The target is a CFEM domain-containing protein from leotiomyceta, possibly a single domain of it: MKFSTTMIAIAAAGLASAQLPNVPRCSINCFVSALTSDGCSQLLDFKCHCQKPELVTTITPCVEAACGYNDRVSVSNIVVAQCSSAGHPIDIPPVATKA

The starting binder is an antibody Fv with a heavy chain (HC) and a light chain (LC): VH: QVQLQESGPGLVKPSETLSLTCTVSGGSLNNPYVSWGWIRQPPGKGLEWIGSILLPKFTEYNPSLKSRVTISVDTSKNQFSLKMNSMTAADTAVYYCARGSLVVSEEGFGLISFSLDYWGQGTLVTVSS VL: QSALTQPPSVSGAPGQRVAISCTGSSASIGGNILVHWYQQLPRTAPKLLIYGNSKRPSGVPDRFSGSQSGTSASLVITGLQPEDEADYFCQSSGNLSLRLVFGTGTKVTVL

The predicted pose of the binder on its target:
Amino acid sequence: MKFSTTMIAIAAAGLASAQLPNVPRCSINCFVSALTSDGCSQLLDFKCHCQKPELVTTITPCVEAACGYNDRVSVSNIVVAQCSSAGHPIDIPPVATKA
Amino acid sequence: QVQLQESGPGLVKPSETLSLTCTVSGGSLNNPYVSWGWIRQPPGKGLEWIGSILLPKFTEYNPSLKSRVTISVDTSKNQFSLKMNSMTAADTAVYYCARGSLVVSEEGFGLISFSLDYWGQGTLVTVSS
Amino acid sequence: QSALTQPPSVSGAPGQRVAISCTGSSASIGGNILVHWYQQLPRTAPKLLIYGNSKRPSGVPDRFSGSQSGTSASLVITGLQPEDEADYFCQSSGNLSLRLVFGTGTKVTVL
């Protein structure tokens, strides 16, 4: 809202920054599944997603099935960073070294 | 094969509400990898994205239009609709509905974008007294 | 708000090569981008021409090619033909974003 008065328009550009972080290709379907099914009202509202247990409980088994170890670590780090940025830090179990 | 067809009035009076419907055949609206959008083009000008919907009901709207636009879905008729309030002469345009398919880059960390792979033929809406 | 910038027009004689640039602001594109291209023949709806920077849908001739580098993308038409006279638009979005951003459009004239 503060942006609405400092620009000639509400700076439509403000919403242009909402997006998924770059994630391993193998994990993309896992994110689509998690973000579309957890009851949040906006697809890229990580403030909402990071408060839902479904974020972790949907993504974890999905990436275990679809991704190798390094990519699973990358996903874990990305999700932790994203939720910290959104003001709702989360804990993710350590990434298993066995499939 | 997927086909999209716009329907609705071609003439709208100033200050009234535009209501358009897009009927989809050959595909289901209920697909998380496919979005459904409205785009308009004033005569002789470029394309302007109005808004999109992804089921179950995620919507995004062009911020410059957001206050007066609503997109909705009727899954029983396989239709999605545009409602735009407070029409003015500046809203005179050809209105298109389109299907957005999710495209993923083929390398390592993936880039993800919707491309508009099917378009309706468009319907001209004139705002005039 | 932030549009992708394209030249307003380009022209070429039959058989020649023309190129259309599509440049985004740094805030919405980052390093690599996915750009899609549309051809709009006179008085018709746009048609998907190139997707994912460089891929052609079935039925699109191979004289149309796309590429991307940095925050810019390019559509190239080789062997220009009279039926290529049309408006061309690029489009992108943020990752998994429903918000689409169109380019300003380029009119291709065949001389």

The site runs from target Gly14 to Leu44, with Asp71, Ser74 and Ile78 alongside. It includes a loop from Ser17 to Pro24, a helical stretch from Arg25 to Thr36, and a loop from Cys40 to Leu44. Antibody residues are marked HC or LC and numbered sequentially along each chain; unmarked residues are the target's.

Every structure and every change in binding described here comes from computation, and none has been checked by measurement. Each variant is compared with the parent sequence, meaning the top-ranked design at that point.

## Variant 1: HC Leu111 and LC Asn95

HC Leu111 grazes Asn22, while LC Asn95 hydrogen-bonds to Gln19, Leu20 and Asn22. What follows from HC L111M with LC N95I?

The variant ranks far worse and yields no reliable bound structure. Isoleucine cannot make asparagine's side-chain hydrogen bonds, a plausible cause, though the two swaps are not separated.

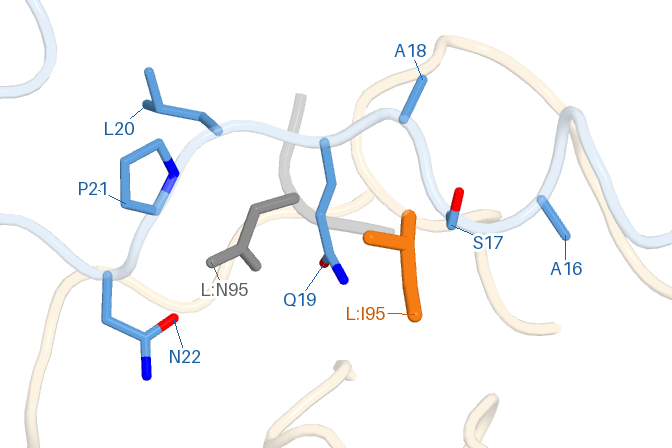
LC N95I, laid onto the parent's pose beside target Gln19, Leu20 and Asn22, with the old side chain gray, the new one orange and the target blue. The close-ups each come from a single predicted structure, whose polar contacts are dashed; a bond that most other predictions lack is treated as absent in the text.

## Variant 2: HC Tyr33 and Ile112

HC Tyr33 hydrogen-bonds to Asn29 and lies against Val32, and HC Ile112 meets Ile28. How do HC Y33S and I112P fare?

They score far below the parent sequence, with no dependable pose. Serine probably lacks tyrosine's reach, and proline may distort CDR-H3.

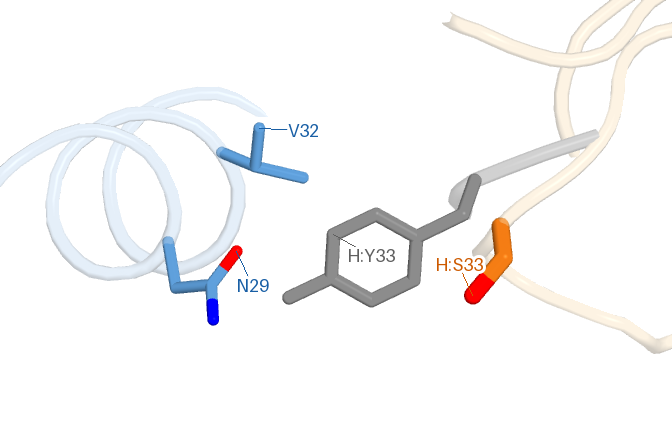
HC Y33S, laid onto the parent's pose near target Asn29 and Val32.

## Variant 3: HC Phe58 and LC Leu96

HC Phe58 nestles among Thr36, Ser41, Gln42 and Leu43, and LC Leu96 contacts Leu20, Val32 and Leu44. What do HC F58Y and LC L96I do?

These conservative swaps are predicted to destabilize the complex severely, leaving the binder's placement uncertain. The added hydroxyl may not fit, or isoleucine's branching may spoil the leucine's contacts.

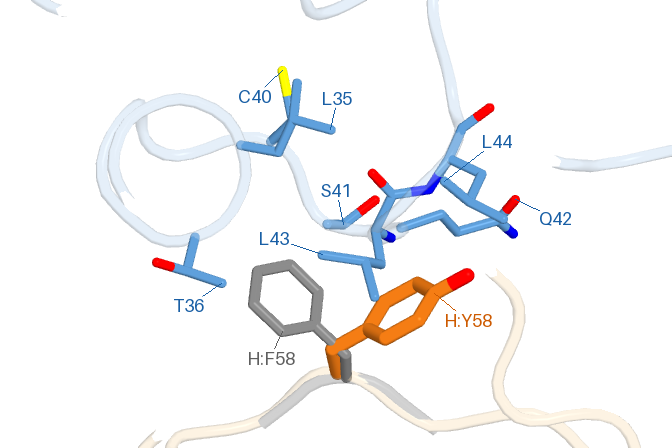
HC F58Y, laid onto the parent's pose near target Thr36 and Ser41 to Leu43.

## Variant 4: HC Phe58 and LC Asn95

HC F58H changes the ring beside Thr36 and Leu43, and LC N95I changes the residue bonded to Gln19, Leu20 and Asn22. Where does this pair rank?

It ranks far worse, without a trustworthy pose. Histidine is smaller and more polar than phenylalanine, but LC N95I also appears in variant 1 and could explain the drop alone.

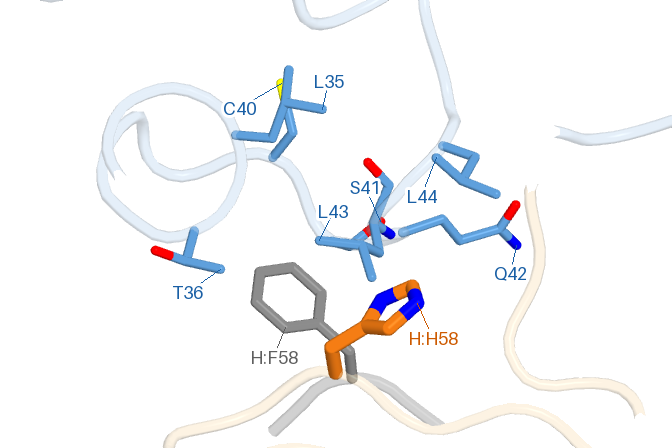
HC F58H, laid onto the parent's pose near target Thr36, Gln42 and Leu43.

## Variant 5: HC Phe58 and Glu60

HC F58N replaces the ring that meets Thr36 and Ser41 to Leu43, and HC E60L alters a residue with no lasting target contact. What is the result?

The variant scores far below the parent sequence, and no convincing complex emerges. Every replacement of HC Phe58 has a companion swap, but together they suggest that this spot prefers a nonpolar ring.

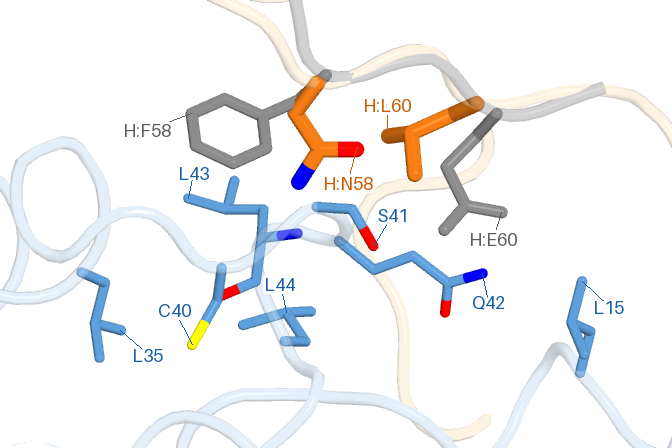
HC F58N and E60L, laid onto the parent's pose near target Ser41 to Leu44.

## Variant 6: HC Leu54 and Glu107

HC Leu54 rests against Leu43, and HC Glu107 brushes Arg25. What happens with HC L54F and E107F?

The pair ranks far worse, and its binding mode is unresolved. One ring may crowd Leu43, while the other removes a negative charge near Arg25.

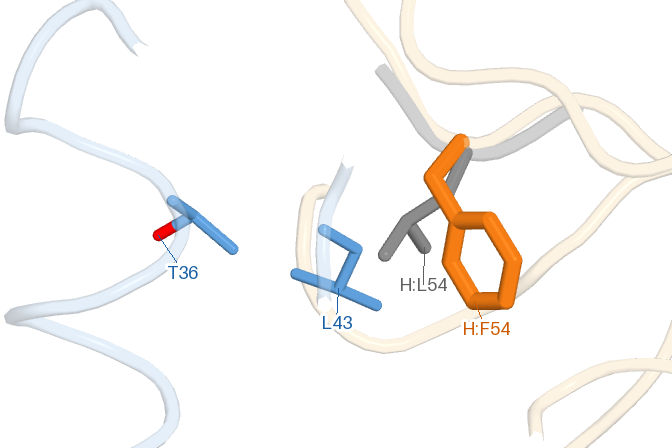
HC L54F, laid onto the parent's pose near target Thr36 and Leu43.

## Variant 7: HC Glu106 and Ile112

HC Glu106 lightly contacts Arg25, and HC Ile112 sits against Ile28. How do HC E106D and I112T compare?

They rank better, and this variant becomes the parent sequence. Both smaller residues keep their partners as the pose shifts, while HC Tyr33 loses its packing against Asn29 but keeps the hydrogen bond. The contacts do not explain the gain.

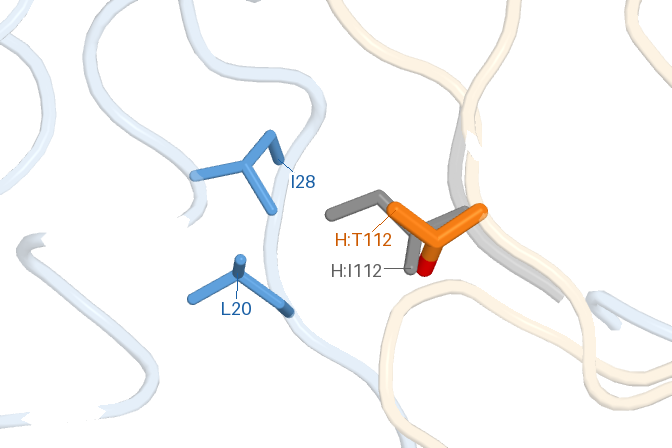
HC I112T near target Leu20 and Ile28.

## Variant 8: HC Pro32 and LC Ile33

HC Pro32 skims Val32 and Thr36, while LC Ile33 makes no consistent contact. What comes of HC P32V and LC I33V?

The variant scores about level, so the parent sequence stays. HC Val32 fits more closely against both target residues, but the pose moves and HC Leu55 loses Thr36. Gain and loss may cancel.

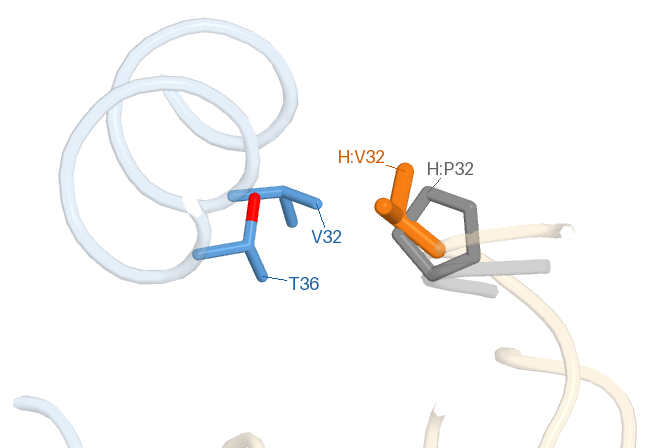
HC P32V near target Val32 and Thr36.

## Variant 9: HC Tyr33 and Leu55

HC Tyr33 bonds to Asn29 and covers Val32, and HC Leu55 leans on Thr36. How does the complex respond to HC Y33R and L55T?

The swaps are predicted to destabilize it. In a shifted pose, arginine keeps the Asn29 hydrogen bond but loses Val32, and threonine no longer holds Thr36. Lost nonpolar contact is the likely cost.

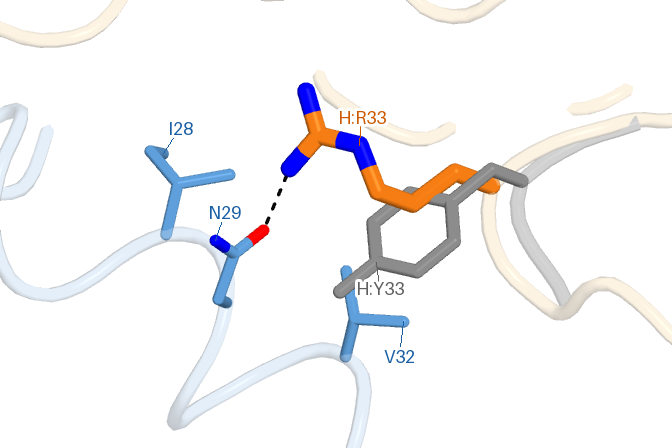
HC Y33R near target Ile28, Asn29 and Val32.

## Variant 10: HC Tyr33 and LC Val101

HC Tyr33 engages Asn29 and Val32, whereas LC Val101 has no regular target partner. Where do HC Y33W and LC V101Y land?

They score below the parent sequence. The pose shifts, and LC Tyr101 just reaches Ser17. Tryptophan spreads over Ile28, Asn29 and Val32 without the hydrogen bond, suggesting that extra surface does not replace it.

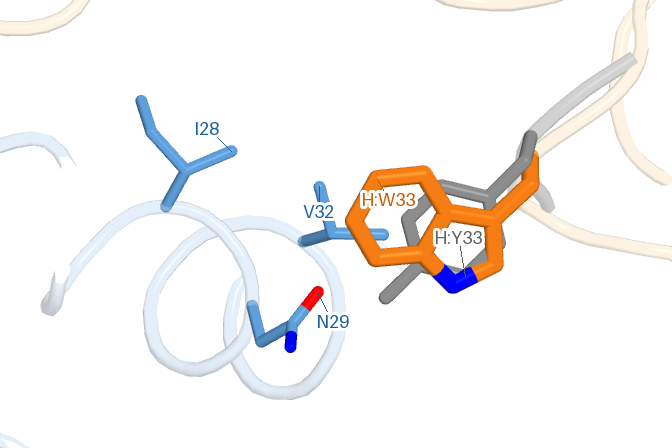
HC Y33W near target Ile28, Asn29 and Val32.

## Variant 11: HC Leu54 and LC Ser28

HC Leu54 contacts Leu43, and LC Ser28 grazes the stretch from Ser4 to Met7. What is the effect of HC L54K and LC S28Y?

The variant ranks far worse. Lysine still meets Leu43, and tyrosine only brushes Leu15. As the pose shifts, HC Tyr33 regains packing against Asn29 and HC Leu55 loses Thr36. A charge beside nonpolar Leu43 may be costly, though either swap could be responsible.

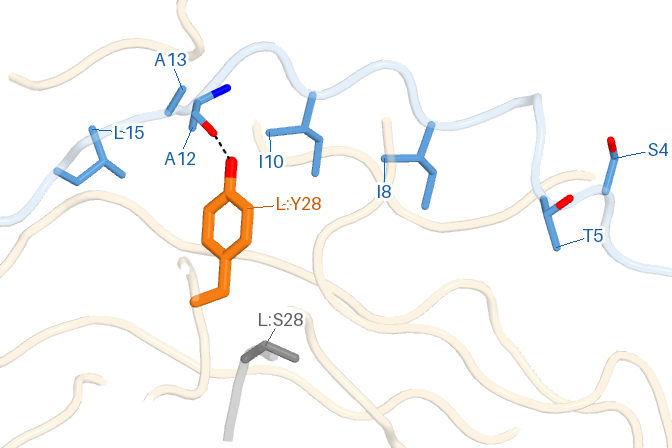
LC S28Y near target Ser4, Thr5 and Leu15.

## Variant 12: HC Gly110 and Leu111

HC Gly110 makes a backbone hydrogen bond with Val23, and HC Leu111 sits at the edge of Asn22. What do HC G110A and L111Q bring?

They are predicted to stabilize the complex, and both are carried forward. Alanine keeps the bond and adds contact with Arg25, while glutamine still only grazes Asn22. The pose shifts, bringing HC Phe109 onto Ser74 and costing LC Asn95 backbone bonds to Gln19 and Leu20. The new methyl may fill a small gap, but its share of the gain is unknown.

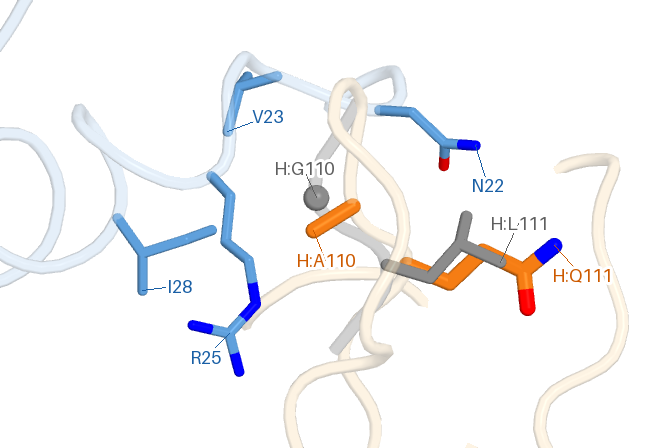
HC G110A and L111Q near target Asn22, Val23, Arg25 and Ile28.

## Variant 13: HC Glu60 and Leu102

HC Glu60 now brushes Gln42, and HC Leu102 lies just within reach of Ile28 and Val32. How do HC E60D and L102Y rank?

They fall far below the parent sequence. Aspartate loses touch with the target, the new tyrosine presses against Ile28, and HC Tyr33 loses its bond to Asn29. The added bulk may disturb that neighboring interaction.

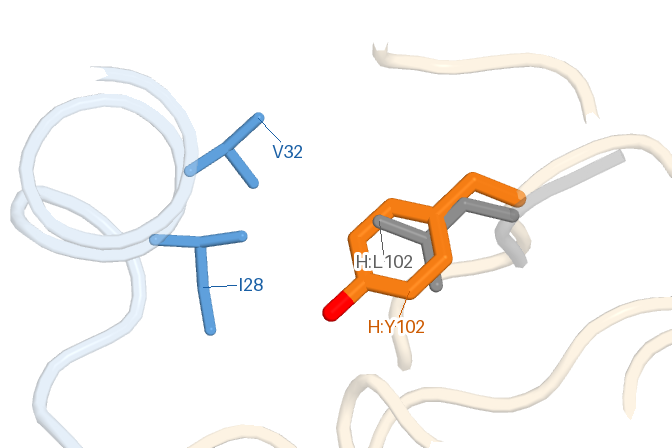
HC L102Y near target Ile28 and Val32.

## Variant 14: HC Phe109 and LC Asn32

HC Phe109 covers Asn22, Val23, Pro24 and Ser74, and LC Asn32 hydrogen-bonds to Asn22. What follows from HC F109L and LC N32S?

The ranking is essentially unchanged, and neither swap is kept. Leucine holds Asn22 to Pro24 but loses Ser74, and serine makes no lasting contact. Both the Ser74 contact and this hydrogen bond therefore seem dispensable.

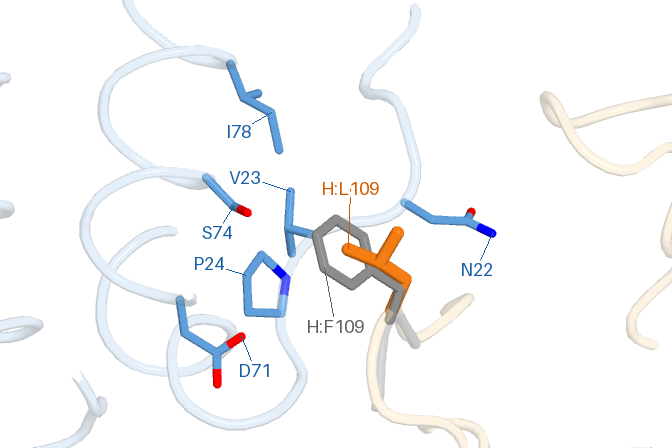
HC F109L near target Asn22 to Pro24, Ser74 and Ile78.

## Variant 15: HC Tyr33 and Phe109

HC Y33L replaces the partner of Asn29 and Val32, and HC F109Y adds a hydroxyl to the ring over Asn22 to Pro24 and Ser74. What is the net effect?

The variant ranks worse. HC Tyr109 keeps its contacts and gains a hydrogen bond to Ser74, while HC Leu33 retains Val32 but loses Asn29. Taken together, the swaps at HC position 33 suggest that tyrosine suits it by serving both Asn29 and Val32.

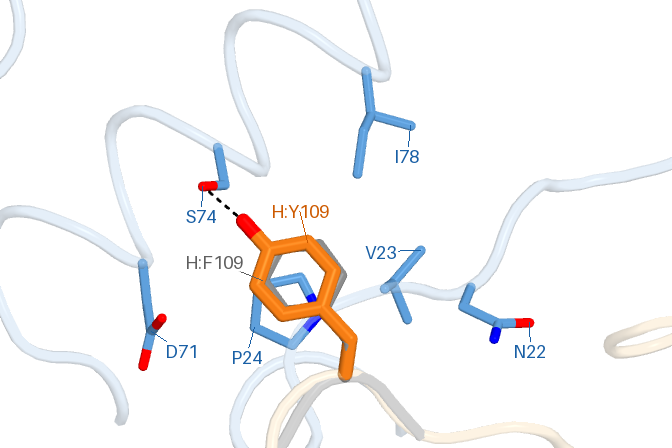
HC F109Y near target Asn22 to Pro24, Asp71 and Ser74.

## Variant 16: HC Pro56 and LC Leu96

HC Pro56 has no persistent target contact, and LC Leu96 now touches Leu20 and Val32. How do HC P56A and LC L96Y fare?

They score above the parent sequence and are both adopted. Alanine stays clear of the target, while tyrosine extends the contact to Thr36 and Leu43. LC Leu98 also meets Leu43, and LC Asn95 recovers its backbone bonds to Gln19 and Leu20 while losing a bond to Pro21. The ring probably fills this largely nonpolar patch better, although the alanine may contribute by relaxing CDR-H2.

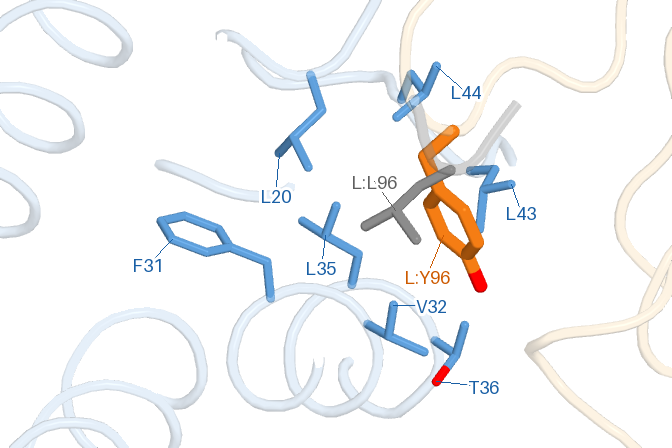
LC L96Y near target Leu20, Val32, Thr36 and Leu43.

## Variant 17: HC Gly108 and LC Ser97

HC Gly108 pairs with the backbone of Arg25, and LC Ser97 skims Ala18 and Leu44. What do HC G108D and LC S97F do?

They are predicted to destabilize the complex sharply. Aspartate keeps the Arg25 bond, phenylalanine bonds to Ala18 through its backbone and contacts Leu20, Leu43 and Leu44, and HC Lys57 gains a bond to Cys40. However, the pose shifts, LC Asn95 loses its bonds to Leu20, and HC Pro32 loses its contact with Val32. The new contacts may displace more valuable ones, or the loop may need glycine's flexibility.

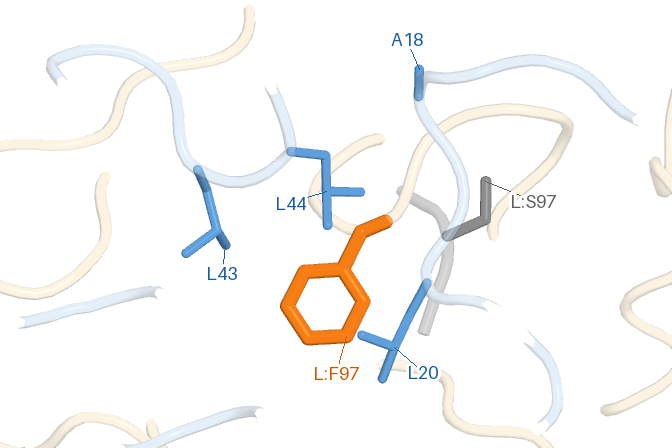
LC S97F near target Ala18, Leu20, Leu43 and Leu44.

## Variant 18: LC Asn95 and Tyr96

LC Asn95 bonds to Gln19, Leu20 and Asn22, and LC Tyr96 spans Leu20, Val32, Thr36 and Leu43. Where do LC N95L and Y96I rank?

They rank worse. Leucine contacts Leu20 and Val23 without any hydrogen bonds, and isoleucine keeps only Val32. HC Leu54 gains contact with Leu43, while HC Pro32 loses Val32. Lost polar anchoring and reduced coverage probably both matter, consistent with the earlier isoleucine swaps at these positions.

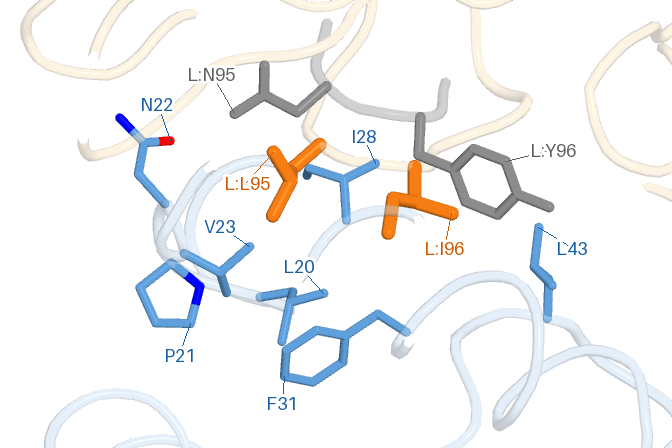
LC N95L and Y96I near target Leu20, Asn22, Val23 and Leu43.

## What the target asks of a binder

The best design overall is variant 16, which carries HC P56A, E106D, I112T, G110A and L111Q with LC L96Y. It ranks far better than the start, and its interface is predicted with confidence.

Its sequence is: VH: QVQLQESGPGLVKPSETLSLTCTVSGGSLNNPYVSWGWIRQPPGKGLEWIGSILLAKFTEYNPSLKSRVTISVDTSKNQFSLKMNSMTAADTAVYYCARGSLVVSDEGFAQTSFSLDYWGQGTLVTVSS VL: QSALTQPPSVSGAPGQRVAISCTGSSASIGGNILVHWYQQLPRTAPKLLIYGNSKRPSGVPDRFSGSQSGTSASLVITGLQPEDEADYFCQSSGNYSLRLVFGTGTKVTVL

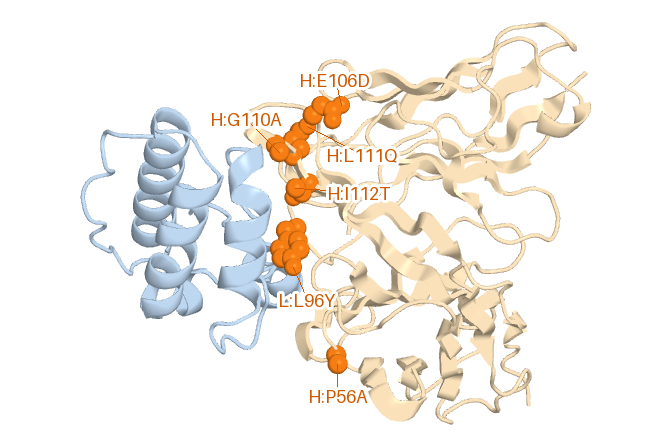
The whole final complex, with the target pale blue, the binder pale orange and side chains that differ from the start as orange spheres.

Because the swaps come in pairs, preferences at single positions remain inferences. Along the target loop leading into Arg25, the predictions favor hydrogen bonding: a polar asparagine at LC 95 for Gln19, Leu20 and Asn22, and the backbones of HC Ser105, Gly108 and Ala110 for Val23 and Arg25. Near Ile28 they favor compact side chains, namely HC Val104, Ala110 and Thr112. HC 109 accepts phenylalanine or leucine over Asn22 to Pro24.

Across the helix and the Leu43 loop, the predictions favor three rings. HC Tyr33 serves Asn29 and Val32, HC Phe58 meets Thr36 and Ser41 to Leu43, and LC Tyr96 bridges Leu20, Val32, Thr36 and Leu43. Nonpolar HC Leu55 and LC Leu98 support them.

The predictions disfavor variants that replace HC Tyr33 or Phe58, put an aliphatic residue at LC 95 or isoleucine at LC 96, or bring bulk or charge to HC 54. They also disfavor those with large rings at HC 102 or LC 97, where added contact comes with the loss of existing hydrogen bonds.